The target is the AHH domain-containing protein from Polyangiaceae bacterium, which may be shown here as a single domain of the full protein.

Target sequence: MKKALENSVFKFKRKAGESTHHIVPIESNVEGAERCRKLLDKLKLNIDEEYNGVFLPMYKNSPNPGGAIVHATLDNPVYYKKVLDSLRKATSQADAIRRLRRIRETLLDGTFYHANL
Starting binder sequence: NLEEMKRKFEEKKREYNRRFTALFEELENAPEEDQEAVERKLLRAVYRFQEFVNRDLQAIDQRAAEEAAASQ

In silico complex, binder last:
């Protein structure tokens, strides 16, 4: 994931105290996570591509000048339901990629839980 | 000790997951006039989950790193 984000057209760079976050996670068993993975598979999306990744502050006390959502707090069912509901609206593979990139923006600016996705 | 810290963290995480499941059922069964109130309950549960994770996970990860270094 780190290389995919850094080599993307967006030129993301991992900063001090940041973790690599999969928007749809590889391994979580929290409610909703498996449904998100199954939906990516149905859409023929690769879970390790840049559109499913974001650099986030790992902990609350990590450097976070942009007010991003803290990575460690995202493994919860409300997060996964909101991701799933957004991706279920996708009308095409390209639209699903745009929705993932929009989710990334809302994670980075701290608006995710209140955003219309 | 680290194993006890991990066990307690995972137990509390499961407790939050049960709470989330119950709130989703409440939302599914809520009449339209109550749905906003249940959604606010869900959001408050997310904030409490964030506080729990922010309090406890970093300490566990720091302790695990210290024990790994000591065993080399």
């Amino acid at each position: 994931m780190k290389k995919a984000l850094e080599n993307s057209v967006f030129k993301f760079k991992r900063k001090a105290g940041e973790s690599t976050h999969h928007i749809v996670p590889i391994e979580s068993n929290v409610e909703g996570a498996e449904r998100c993975r199954k939906l990516l598979d149905k859409l023929k999306l690769n879970i390790d591509e840049e559109y499913n990744g974001v650099f986030l502050p790992m902990y609350k006390n990590s450097p976070n000048p942009g007010g991003a959502i803290v990575h460690a707090t995202l493994d919860n069912p409300v997060y996964y339901k909101k991701v799933l509901d957004s991706l279920r609206k996708a009308t095409s593979q390209a639209d699903a990629i745009r929705r993932l990139r929009r989710i990334r923006e809302t994670l980075l600016d701290g608006t995710f839980y209140h955003a219309n996705l | 000790n680290l194993e006890e810290m991990k066990r307690k963290f995972e137990e509390k995480k499961r407790e939050y997951n049960r709470r989330f499941t119950a709130l989703f059922e409440e939302l599914e069964n809520a009449p339209e006039e109550d749905q906003e109130a249940v959604e606010r309950k869900l959001l408050r549960a997310v904030y409490r989950f964030q506080e729990f994770v922010n309090r406890d996970l970093q300490a566990i990860d720091q302790r695990a790193a210290e024990e790994a270094a000591a065993s080399q």

Every structure and every binding outcome described here is computed from modelled complexes of the two proteins; none has been measured.

The first step tries F24→L in the binder's first helix. In the starting design, F24 lies against P77, V78 and K81 of the target, all on one of its helices. Grafting F24→L onto the starting design is predicted to improve its grip on the target, and by a large margin, so L24 is carried forward. The new leucine keeps its contact with the target's P77 and K81 but loses the steady one with V78, while the binder's N17 now reaches P77. A likely reason is that the smaller, still greasy leucine suits this patch better than a bulky ring, though the contacts alone don't account for so large a gain.

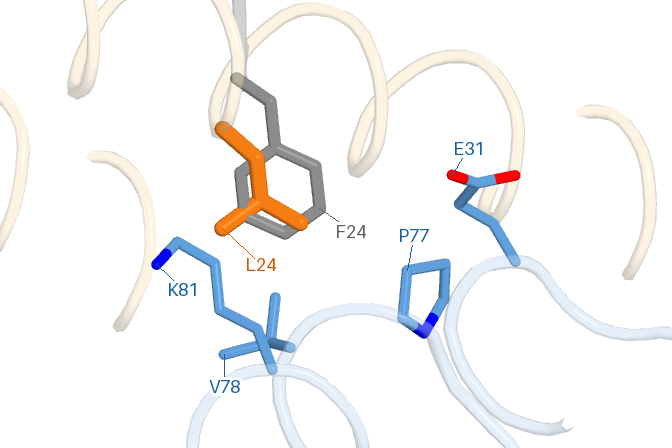
F24→L on the binder, with the old side chain in gray, the new one in orange and the target's E31, P77, V78 and K81 in blue. Dashes in these pictures mark polar contacts in a single prediction; the text follows the consensus of the predictions, so the two can differ.

The next step moves to the second helix with F49→Y. In the current lead, F49 rests on the target's T73, at the edge of a helix, and on N76 in a loop. Assuming the binder acquires F49→Y, the complex with the target is predicted to be about as stable as before, and the lead keeps its phenylalanine. Y49 touches the same two target residues. The added hydroxyl finds no hydrogen bond in the model, which probably explains why so little changes.

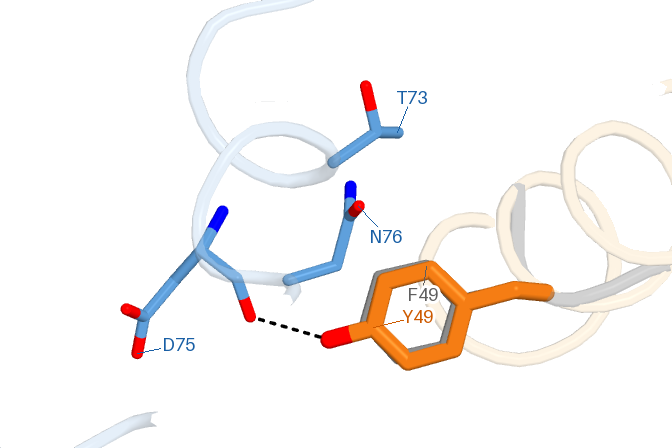
F49→Y on the binder, beside the target's T73, D75 and N76.

Step three is N17→F, in the first helix. N17 has a single contact in the current lead, with the target's P77. N17→F likely favors complex formation, a plain predicted gain, and F17 joins L24 in the lead. The phenylalanine spreads over V30, N76 and P77 of the target. This comes at a price: the binder's K13 gives up its salt bridge with D75, and its F20 lets go of P77. The inference is that the broad nonpolar surface of the ring is worth more here than the contacts it displaces.

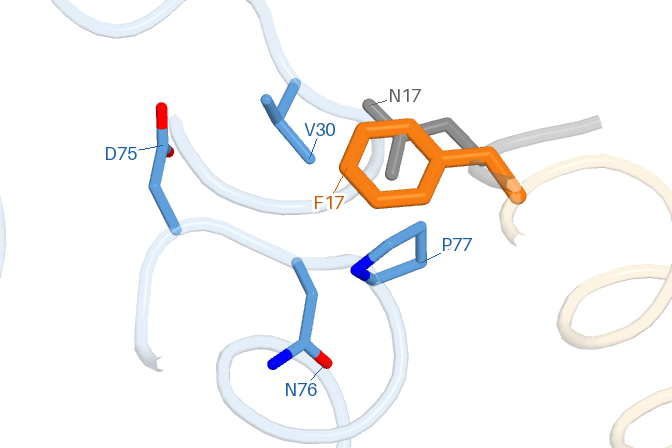
N17→F on the binder, with the target's V30, D75, N76 and P77.

The fourth step is N54→V, in the second helix. N54 sits against K60, a charged residue in one of the target's loops. N54→V yields a binder that, compared to the current lead, is predicted to grip the target less firmly, so N54 stays. V54 leaves K60 and leans on the target's V70 instead. Swapping one contact for another doesn't settle the matter, but a polar side chain probably sits more comfortably beside a charged lysine than a purely greasy one does.

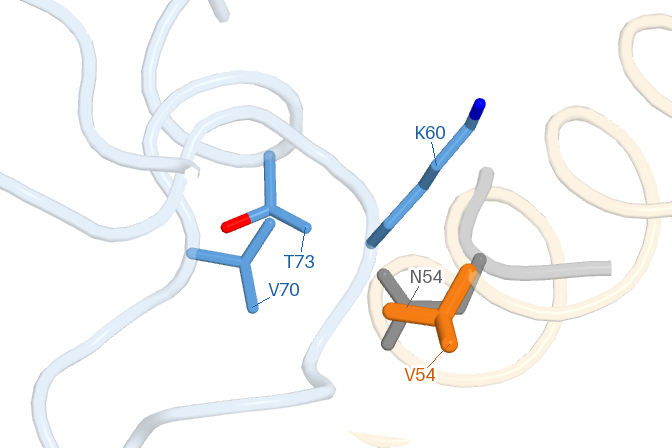
N54→V on the binder, near the target's K60, V70 and T73.

Next comes L42→H, also in the second helix. L42 presses against the target's V78. Grafting L42→H onto the current lead is predicted to loosen its grip on the target severely, and the replacement is dropped. H42 makes no lasting contact with the target at all. The binder's F20 picks up P77, which evidently doesn't compensate in the prediction. The likely reason is a mismatch in polarity: histidine is a poor stand-in for leucine next to a greasy valine.

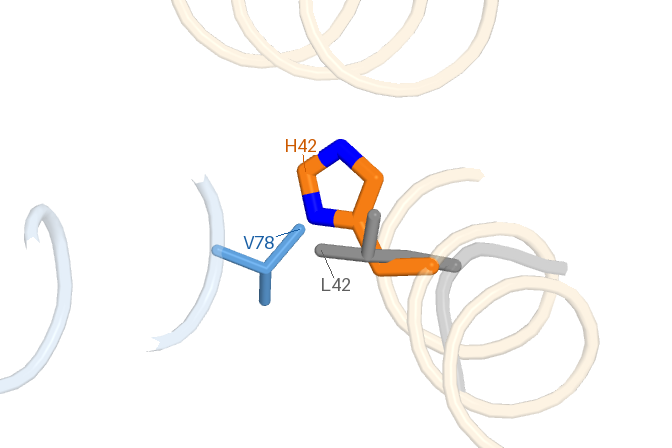
L42→H on the binder, facing the target's V78.

Step six is Q58→M, toward the far end of the second helix. Q58 lies against the target's Y59 and hydrogen-bonds to N61, both in a loop. Assuming the binder acquires Q58→M, the complex is predicted to be about as stable as before, and Q58 is kept. The methionine can't replace the hydrogen bond, but it touches both Y59 and N61. Its flexible, nonpolar chain probably makes up in contact what it loses in polarity.

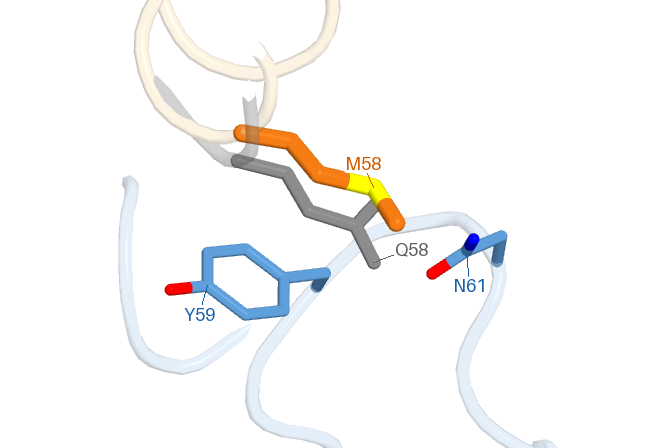
Q58→M on the binder, with the target's Y59 and N61.

The seventh step returns to the first helix with F20→Q. F20 sits over the target's N76 and V78. F20→Q likely leaves complex formation unaffected, so the lead doesn't change. Q20 touches N76, P77 and V78, and its side chain hydrogen-bonds to the backbone of V78. Meanwhile the binder's L42 loses its own contact with V78. The new polar contact may roughly offset the loss of the aromatic ring and of L42's hold.

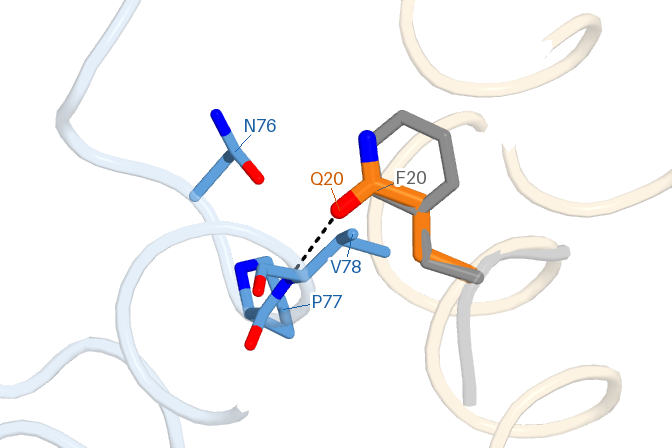
F20→Q on the binder, over the target's N76, P77 and V78.

Step eight trims the second helix with V53→A. V53 nestles against A72 and T73, on a helix of the target. V53→A yields a binder that, compared to the current lead, is expected to grip the target less firmly, and V53 remains. A53 has only fleeting contact with A72 and T73. The binder's L57 gains a contact with A72, apparently not enough to make up the difference. The simplest inference is size: alanine is too short to fill the space valine occupied.

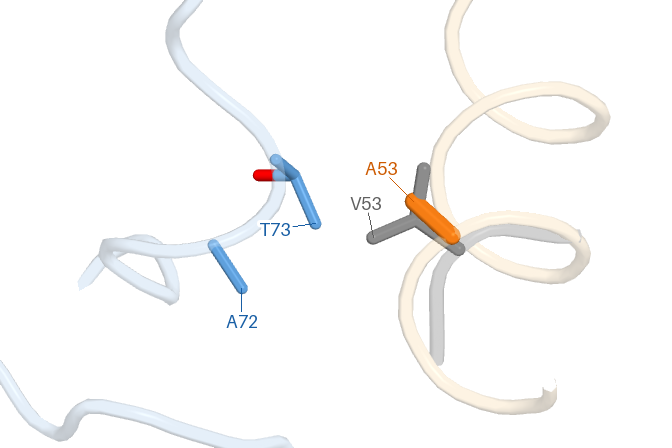
V53→A on the binder, against the target's A72 and T73.

The ninth step tests position 58 again, this time with Q58→H. As before, the glutamine it replaces touches the target's Y59 and hydrogen-bonds to N61. Grafting Q58→H onto the current lead is predicted to leave its grip on the target essentially unchanged, and Q58 stays. H58 keeps Y59 but has no steady contact with N61. Contact with the aromatic Y59 is what methionine and histidine share here, so it may matter more than the hydrogen bond.

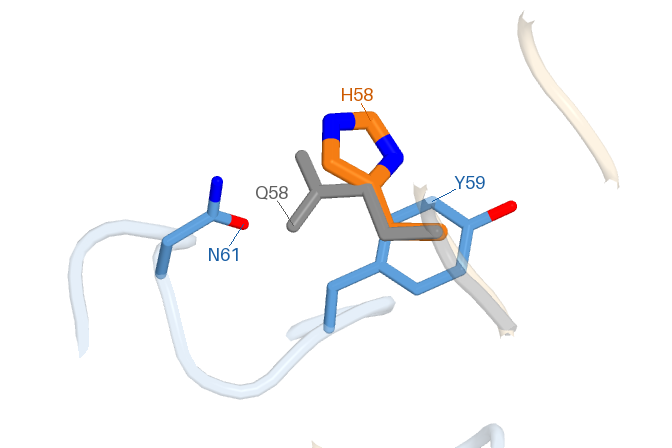
Q58→H on the binder, with the target's Y59 and N61.

Step ten revisits position 17 with F17→L. In the current lead, F17 covers the target's V30, N76 and P77. Assuming the binder acquires F17→L, the complex is predicted to be less stable, so the phenylalanine is retained. L17 still reaches V30 and P77 but not N76. The binder's K13 regains its salt bridge with D75 and F20 regains P77, while L42 loses V78. Leucine is greasy too, so the likely shortfall is its smaller surface.

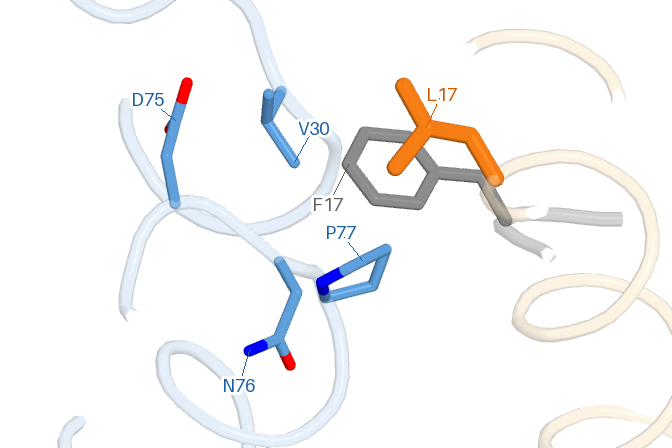
F17→L on the binder, among the target's V30, D75, N76 and P77.

Step eleven is F20→Y. The phenylalanine being replaced touches the target's N76 and V78. F20→Y likely disfavors complex formation, with a large predicted loss, and F20 is kept. Oddly, Y20 touches N76 and V78 and adds P77, so the contacts don't explain the result. Nor can polarity alone be blamed, since the more polar glutamine is tolerated at this position.

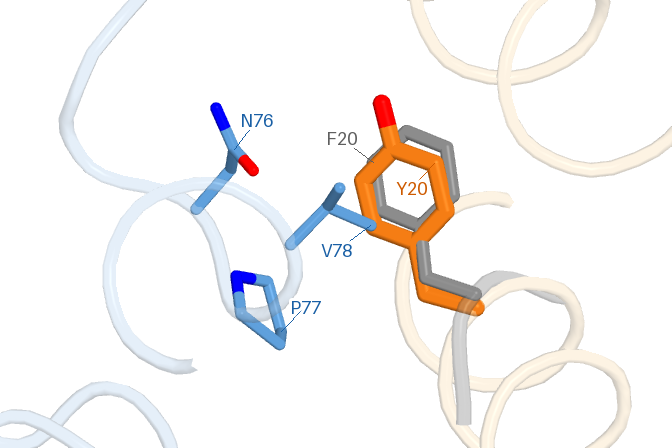
F20→Y on the binder, with the target's N76, P77 and V78.

The twelfth step is Y47→I, in the second helix. Y47 makes a hydrogen bond to the target's H114. Y47→I yields a binder that, compared to the current lead, is predicted to grip the target about as firmly, and Y47 stays in place. I47 has no lasting contact with the target, and the binder's L43 also loses its hold on Y113. Since removing the hydrogen bond costs nothing noticeable in the prediction, that bond probably contributes little.

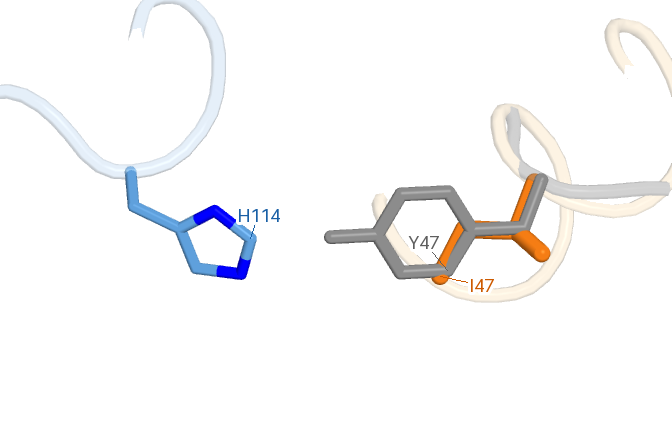
Y47→I on the binder, near the target's H114.

Step thirteen is V46→A, one position earlier in the same helix. V46 sits between V78 and Y113 of the target. Grafting V46→A onto the current lead is predicted to loosen its grip on the target, and valine is retained. A46 still touches both residues, but elsewhere on the binder L42 loses V78 and F49 loses T73, while F20 gains P77. Alanine's smaller nonpolar surface is the likely cause, whether directly or through those neighbors.

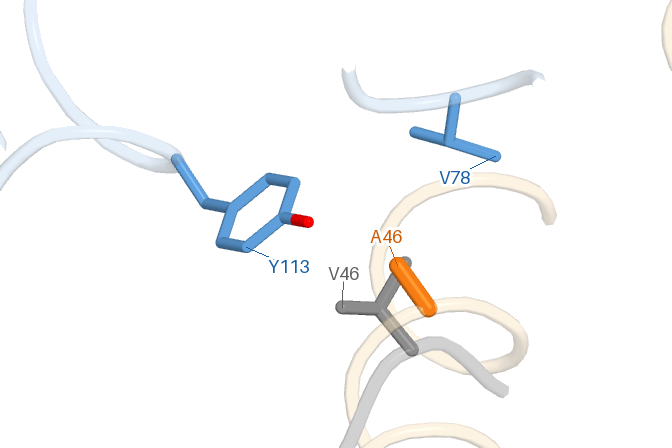
V46→A on the binder, between the target's V78 and Y113.

Step fourteen is Q50→Y, also in the second helix. Q50 lies against the target's T73. Assuming the binder acquires Q50→Y, the complex is expected to be less stable, so Q50 stays. Y50 touches T73 just as the glutamine does, and no other contact is seen to change. The contacts therefore leave the loss unexplained; the bulk of the ring may be awkward here, but that is only a guess.

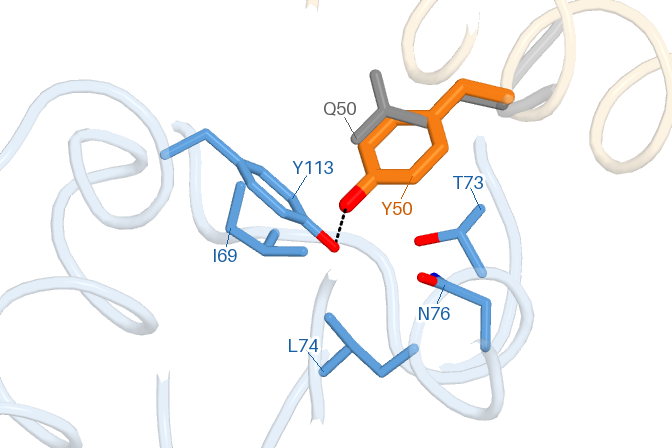
Q50→Y on the binder, with the target's I69, T73, L74, N76 and Y113.

Step fifteen puts a charge at position 58 with Q58→R. The glutamine again starts out against the target's Y59, with its hydrogen bond to N61. Q58→R likely leaves complex formation unaffected, and the lead is unchanged. R58 touches both Y59 and N61 without the hydrogen bond. Its long side chain probably preserves enough contact to cover that loss.

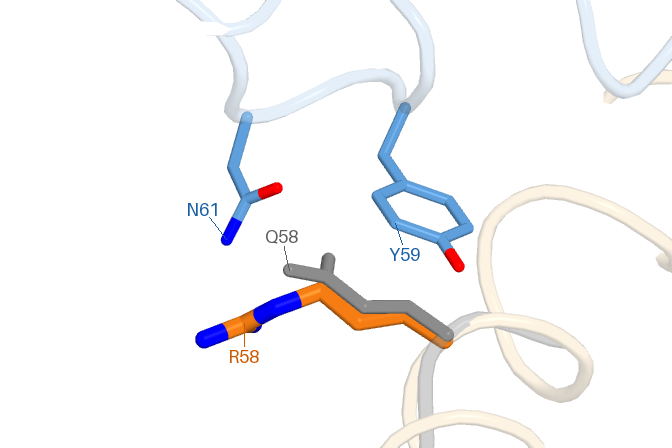
Q58→R on the binder, with the target's Y59 and N61.

Step sixteen is V53→P. The valine it replaces rests on the target's A72 and T73. V53→P yields a binder that, compared to the current lead, is predicted to grip the target far less firmly, and it is set aside. P53 scarcely meets A72 or T73. Nearby, the binder's E51 forms a salt bridge with K60, and N54 hydrogen-bonds to the backbone of K60, yet the predicted loss remains large. Proline fits poorly within a helix, so it probably disturbs the binder's own shape as well as the local contact.

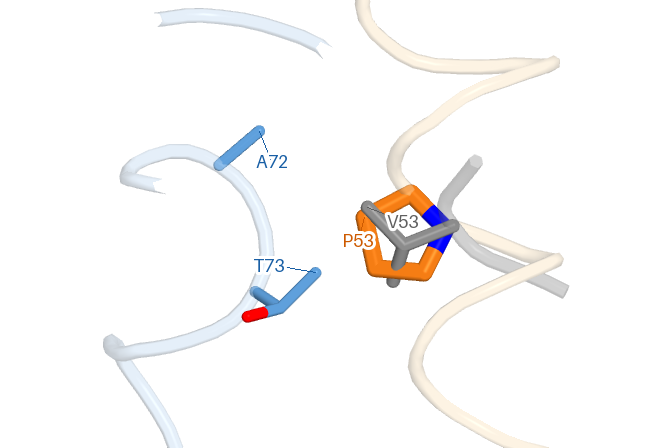
V53→P on the binder, by the target's A72 and T73.

The seventeenth step stays at this position with V53→N. Valine's contacts are, as before, the target's A72 and T73. Grafting V53→N onto the current lead is predicted to weaken its grip on the target, and V53 holds its place. N53 keeps T73 but loses A72. Asparagine is larger than alanine yet also falls short, which suggests that this spot calls for nonpolar character as well as size.

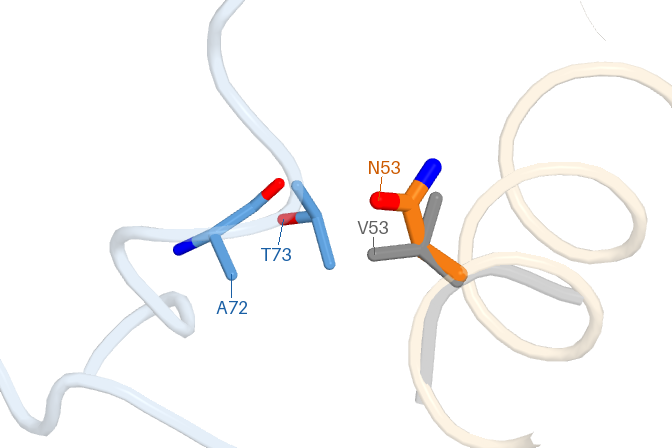
V53→N on the binder, by the target's A72 and T73.

Step eighteen is F17→R. The phenylalanine covers the target's V30, N76 and P77. Assuming the binder acquires F17→R, the complex is predicted to be less stable, and F17 is kept. R17 touches V30 and forms a salt bridge with D75, but loses N76 and P77. The binder's F20 gains P77 and L57 gains Y59, while F49 loses N76. The opposite charges of arginine and D75 do meet, but that probably doesn't repay the lost aromatic surface.

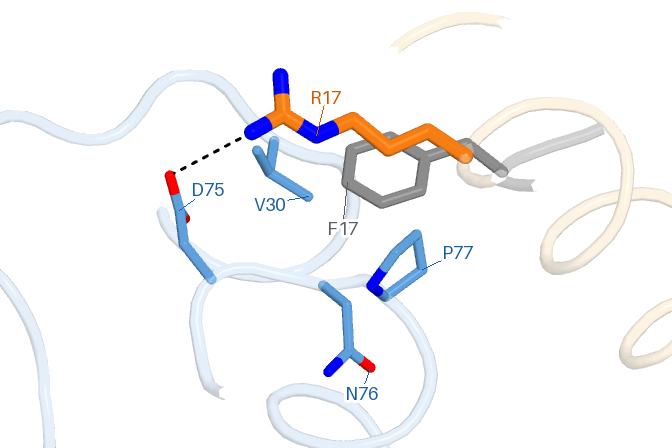
F17→R on the binder, among the target's V30, D75, N76 and P77.

Step nineteen is Y47→Q. The tyrosine's one listed contact is its hydrogen bond to the target's H114. Y47→Q likely leaves complex formation unaffected, so Y47 stays. Q47, though polar, makes no steady contact with the target. As with isoleucine, the prediction hardly registers the loss of the bond, which again suggests that its contribution is small.

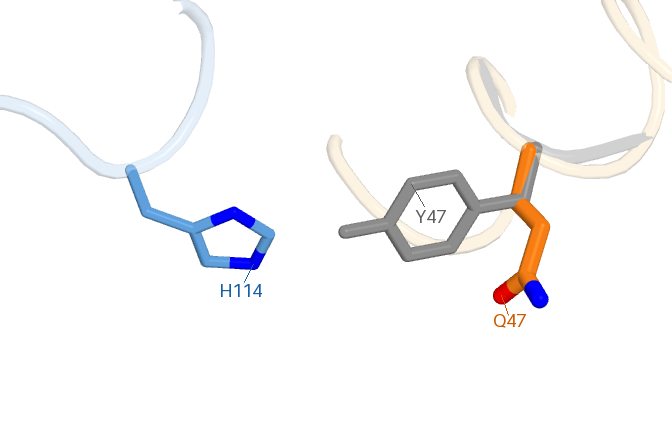
Y47→Q on the binder, near the target's H114.

The best design overall is therefore the starting binder with two replacements, F24→L and N17→F. It is predicted to bind far better than the start, with the larger part of the gain arriving with F24→L.

Best binder sequence: NLEEMKRKFEEKKREYFRRFTALLEELENAPEEDQEAVERKLLRAVYRFQEFVNRDLQAIDQRAAEEAAASQ

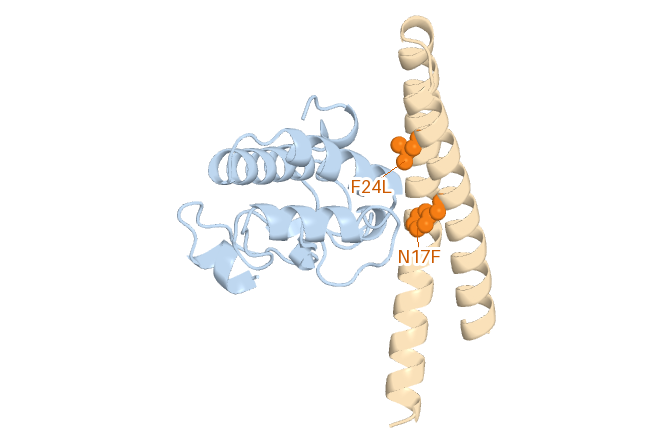
The whole complex of the best design, target in pale blue and binder in pale orange, with the side chains that differ from the start shown as orange spheres.

What the predictions favor on this target is a nonpolar core built around P77 and V78, with V30, A72, T73 and Y113 at its margins. Position 17 of the binder wants a large aromatic side chain: phenylalanine is predicted to beat asparagine, leucine and arginine there, even though arginine gains a salt bridge with D75. Position 24 favors leucine over phenylalanine, so more bulk isn't always better. Position 42 should stay greasy against V78, judging from the one replacement tried. Valine is the best choice seen at positions 46 and 53. Alanine is too small at both, and at 53 asparagine also falls short, while proline should be avoided altogether.

Position 20 calls for caution: glutamine is tolerated and tyrosine is strongly disfavored, for reasons the contacts don't reveal. At the polar edge, N54 is worth keeping beside K60 rather than exchanging for valine, and Q50 rather than tyrosine beside T73, though each rests on a single test. Positions 47 and 58 are forgiving, as is 49 toward tyrosine. They offer room to adjust other properties of the binder, but none of the replacements tried there is predicted to improve binding. The hydrogen bonds to H114 and N61 appear dispensable, so the greasy contacts deserve protection first.